Substitutions in a minibinder against an SMI1/KNR4 family protein

A tyrosine on a strand marks the site we will look at, with a glutamine and a glycine in the loop before it and a second tyrosine and several glutamates nearby. It belongs to our target, an SMI1/KNR4 family protein from Bacillales. Every structure and outcome here was predicted by a model, and nothing was measured in an assay.

The target sequence was: MSSDKREKYLGEDNIDSFFMFLKGHFNDELIPCNVNDMKQLTEIANGQKLPEAYVTFMKCAGRGYIMFNGSDYSFKDLERFKGLKEGALEVLEECGFNKKIGDEQFVFMGHQGYMYWFFNLNDGDNPPVYFFEESYDKSYTQSDFIKFSNTFSEFLIKKYNGELPRY

The starting minibinder, 82 residues long, was: STKLKRMEDSHGELLEANAAAVAAGDPAVEDLLKQIIYGSQHIISQLQREYAETGDEEVKAMIDEYKQYKADAEEMLAEVQS

The binder's first helix laid M7, S10 and L14 against the target's Q112, while its second brought Y38 and H42 to the target's two tyrosines, Y114 and Y136. Each design was made from the best design so far and compared with it.

We begin with H42R, which was predicted to bind worse. The histidine had rested against the target's Y114, S135 and Y136 and hydrogen-bonded to the backbone of E134. The arginine design could not be placed reliably, so a compact ring may suit this spot better than a long, charged chain.

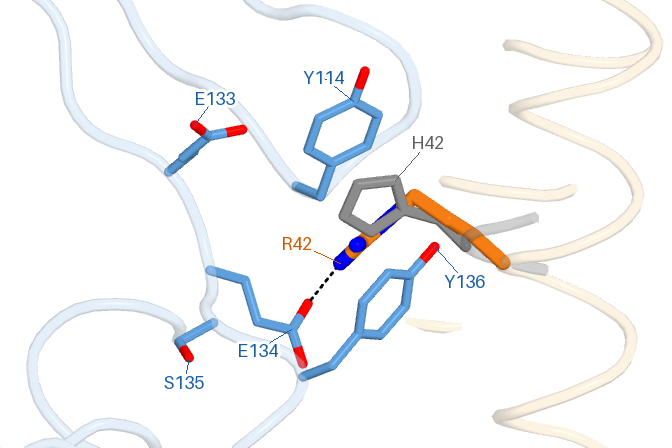
H42R near the target's Y114, E134 and Y136, with the old side chain gray, the new one orange and target residues blue. Each close-up shows one of several predicted models, with close polar atoms joined by dashes; a bond that most other predictions lack is treated as absent in the text.

With V29I, in the second helix, predicted affinity stayed about level. Neither side chain kept any contact with the target, and the valine was retained.

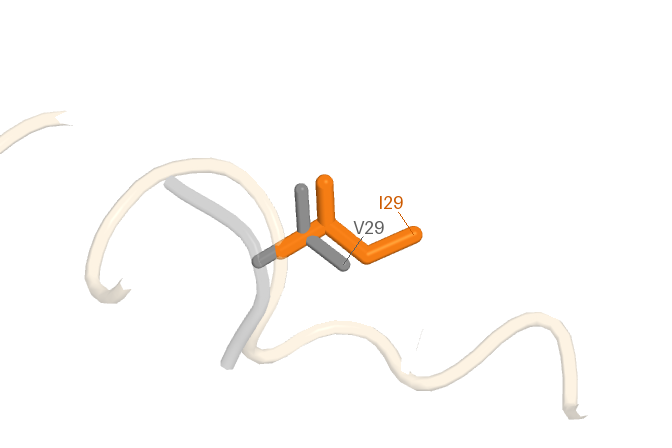
V29I, with no target residue close enough to be drawn.

K3Y, in the first helix, was computed to be unfavorable. The lysine had formed salt bridges with the target's E94 and E134. Tyrosine offers those glutamates no positive charge, which may be why the binding geometry became uncertain.

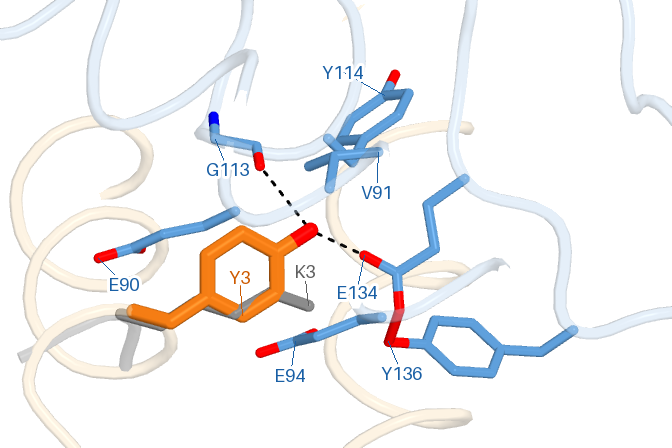
K3Y near the target's E90, V91, E94 and E134.

With H11S/P27Q, predicted affinity fell sharply. H11, in the first helix, had only grazed the target's Q112, and P27, in the second, had leaned on the target's R6. No dependable complex emerged, and this design could not tell the two effects apart.

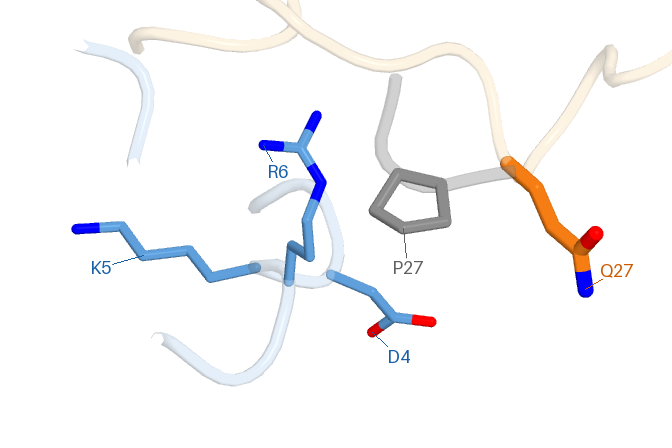
P27Q laid onto the earlier design's pose, near the target's D4, K5 and R6.

A17H/Y38W, one substitution in each helix, was computed to be roughly neutral. H17 added a hydrogen bond to the backbone of the target's N69, while W38 stayed against the target's Y114 and Y136 and traded Y167 for R166. Neither was carried forward.

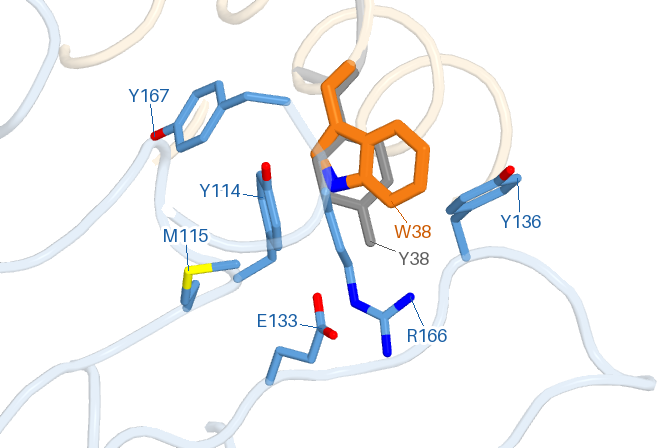
Y38W among the target's Y114, Y136, R166 and Y167.

M7S was predicted to bind far worse. The methionine had covered the target's Q112 and G113, and without it the model found no convincing placement. A glycine leaves its backbone open to a long nonpolar neighbor, and serine was probably too short and polar for that role.

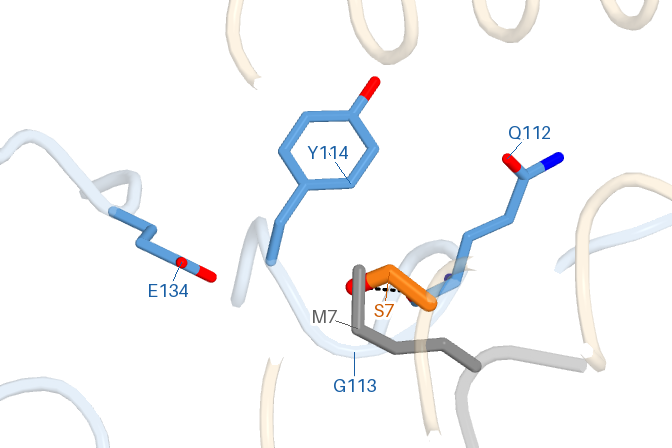
M7S beside the target's Q112, G113 and Y114.

With H42W, predicted affinity fell, and again the complex was uncertain. Tryptophan kept a ring where histidine had met the target's tyrosines, so aromatic character was evidently not enough. Like arginine, it may have been too large or unable to reproduce the backbone hydrogen bond.

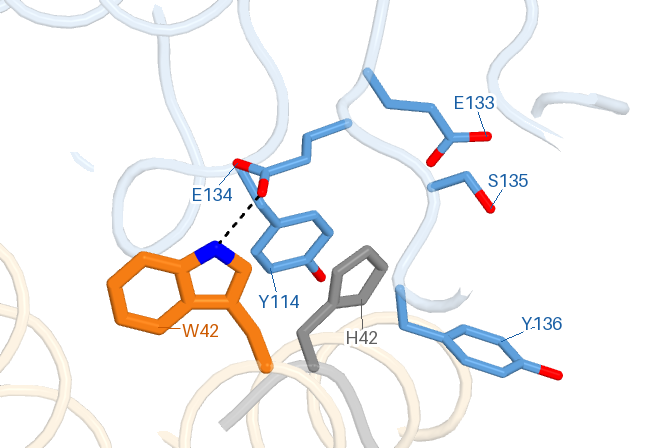
H42W beside the target's Y114, E134, S135 and Y136.

H11N was computed to be strongly unfavorable and left the binder without a reliable position. Histidine 11 therefore mattered on its own, although its faint contact with the target's Q112 did not explain why.

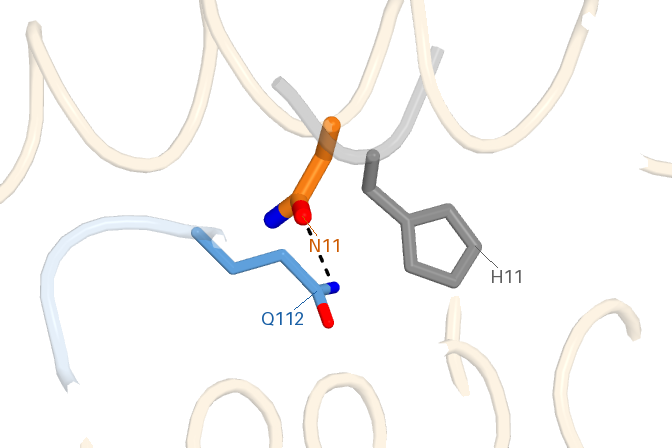
H11N next to the target's Q112.

With G39L, in the second helix, predicted affinity rose sharply. Glycine had hardly reached the target's Q112 and Y114, whereas leucine settled against both, presumably filling a gap with nonpolar surface. The binder also shifted: its S1 and T2 gained hydrogen bonds to the target's E90 and E86, respectively, and its R6 lost a salt bridge to E90. This became the best design so far.

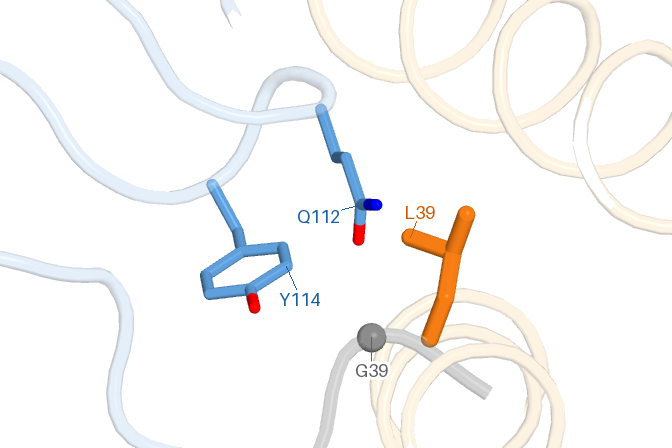
G39L beside the target's Q112 and Y114.

On that background, T2R/Q46V was predicted to bind worse. In the first helix, arginine replaced threonine's hydrogen bond to the target's E86 with a salt bridge, and the backbone hydrogen bond to E90 disappeared. Position 46, in the second helix, stayed at the fringe of the target's E134. Either substitution could have been responsible.

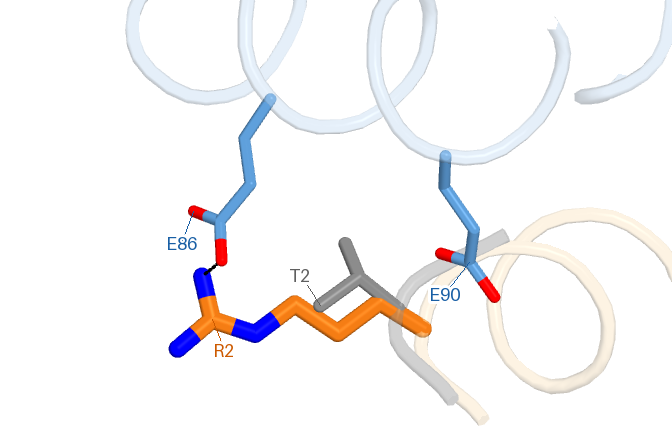
T2R near the target's E86 and E90.

With S10N, the modelled interface deteriorated. Both side chains lay against the target's Q112, but the binder's R6 lost contact with the target's G113. The larger asparagine may have disturbed this neighbor one helical turn away.

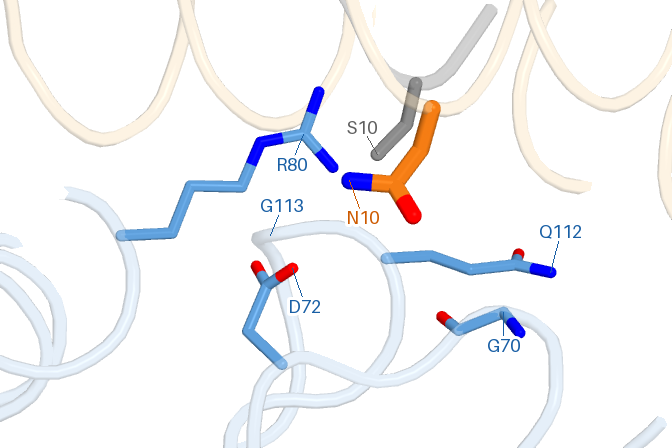
S10N among the target's D72, R80, Q112 and G113.

E13D, in the first helix, was computed to be unfavorable. The salt bridge to the target's R80 survived, but the binder's S1 and T2 lost hydrogen bonds to the target's E90 and E86. Perhaps the helix had to move for the shorter aspartate to reach its partner.

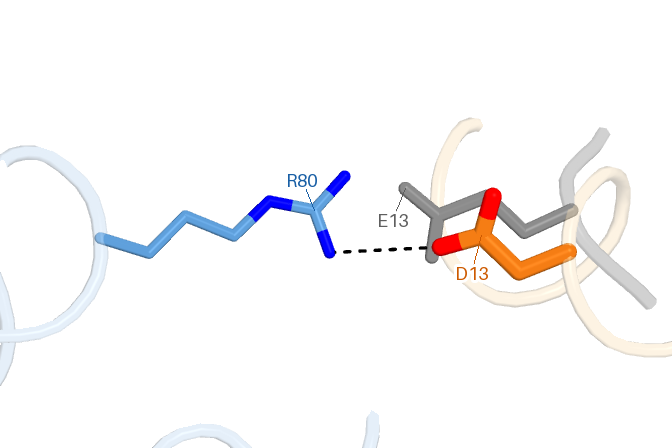
E13D facing the target's R80.

With L39E, predicted affinity fell steeply, and no trustworthy arrangement remained. Where leucine had nestled against the target's Q112 and Y114, glutamate would probably have had to bury an unpaired charge. Together with glycine, it suggested that this position needed both bulk and nonpolar character.

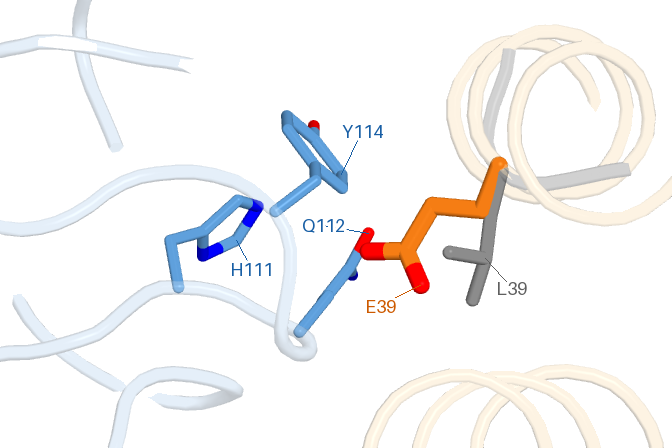
L39E laid onto the earlier design's pose, near the target's H111, Q112 and Y114.

Q46R was predicted to bind worse. Glutamine had only brushed the target's E94 and E134, and arginine formed salt bridges with both. However, the binder's S1 and T2 again lost hydrogen bonds to the target's E90 and E86, a cost that may have outweighed the new charge pairs.

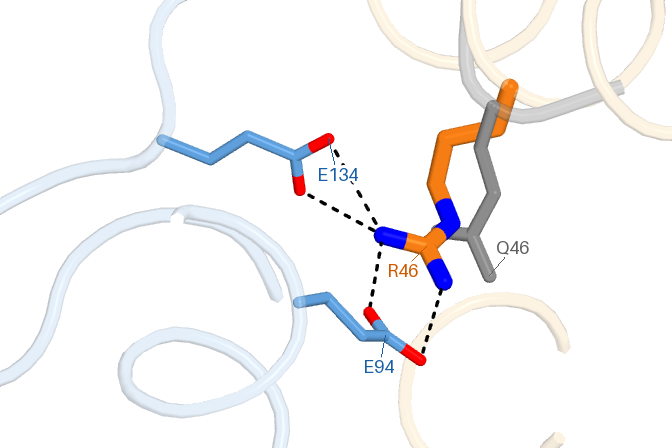
Q46R facing the target's E94 and E134.

With Y38N, the modelled interface improved. The binder's tyrosine had pressed against the target's Y114 and Y136 and hydrogen-bonded to E133. Asparagine instead hydrogen-bonded to both tyrosines, and the binder's H42 gained a hydrogen bond to the target's E134. A small amide seemed to suit these tyrosines better than another ring, and N38 joined L39 in the best design so far.

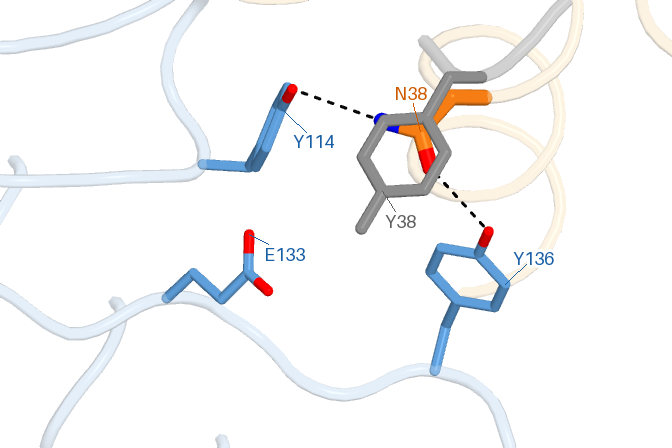
Y38N beside the target's Y114, E133 and Y136.

R6M/Q46V was computed to be favorable. In the first helix, the binder's arginine had paired with the target's D72 but also sat against the positively charged R80. Methionine lay instead on the target's helix at G83 and L84, and the binder's S10 gained a hydrogen bond to R80. V46 scarcely met the target's E134. Relief of charge repulsion is a plausible reason, but neither substitution was tested alone, and both were carried forward.

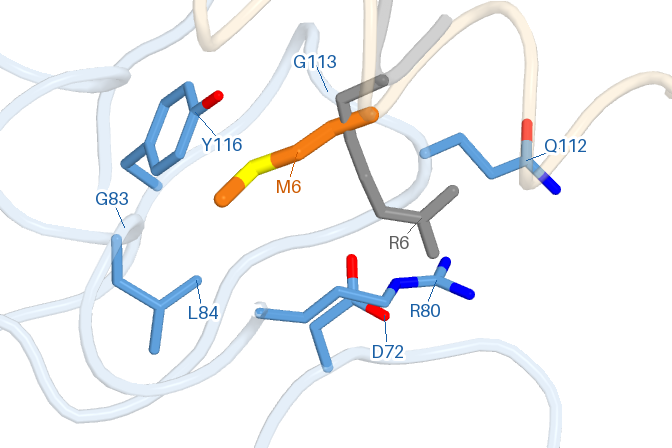
R6M among the target's D72, R80, G83 and L84.

With L14M/Q35V, predicted affinity fell. Position 14 only skimmed the target's Q112 before and after, while valine, in the second helix, could not keep the hydrogen bond that Q35 had made to it. The binder's S10 also lost its bond to the target's R80. Those losses may explain the result, though the substitutions were not separated.

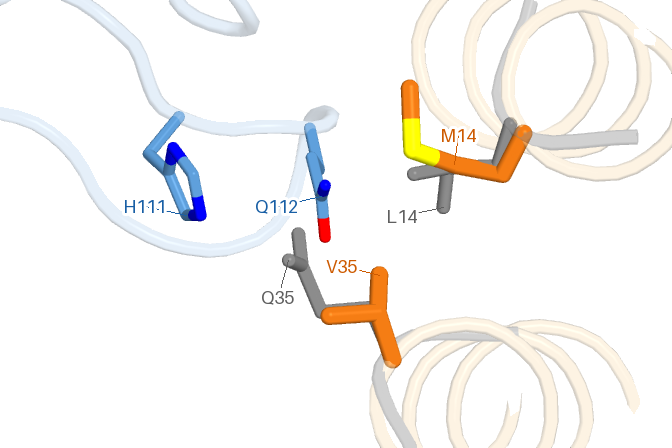
L14M/Q35V near the target's H111 and Q112.

The best design overall thus carried R6M/Y38N/G39L/Q46V. It was predicted to bind far better than the start, with a confidently modelled interface.

Its sequence was: STKLKMMEDSHGELLEANAAAVAAGDPAVEDLLKQIINLSQHIISVLQREYAETGDEEVKAMIDEYKQYKADAEEMLAEVQS

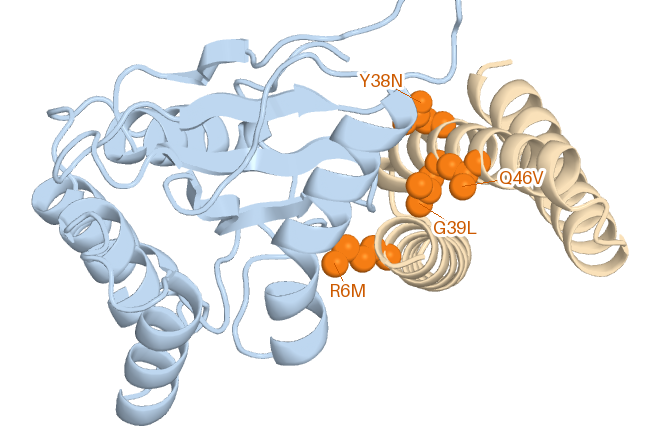
The whole final complex, with the target pale blue, the binder pale orange and the side chains that differ from the start as orange spheres.

So what did this target want from a binder? At the center, the predictions favored sizable nonpolar side chains, the binder's M7 and L39, over the target's Q112, G113 and Y114. Beside the target's Y114 and Y136, they favored a small hydrogen-bonding amide at position 38 and histidine at 42. Methionine at 6, against the target's G83 and L84, was favored in company with valine at 46.

Around that center, the favored design held a polar rim. The binder's K3 and R49 paired with the target's E94 and E134, its S10 and E13 engaged R80, its Q35 bonded to Q112, and its S1 and T2 bonded to E90 and E86. Histidine at 11 was also preferred, for reasons the contacts did not reveal.

The predictions argued against a charge or a gap at binder position 39, a small polar residue at 7, larger side chains at 10 or 42, a shorter acid at 13 and loss of the lysine at 3. They also argued against adding salt bridges at the expense of the hydrogen bonds at the start of the first helix.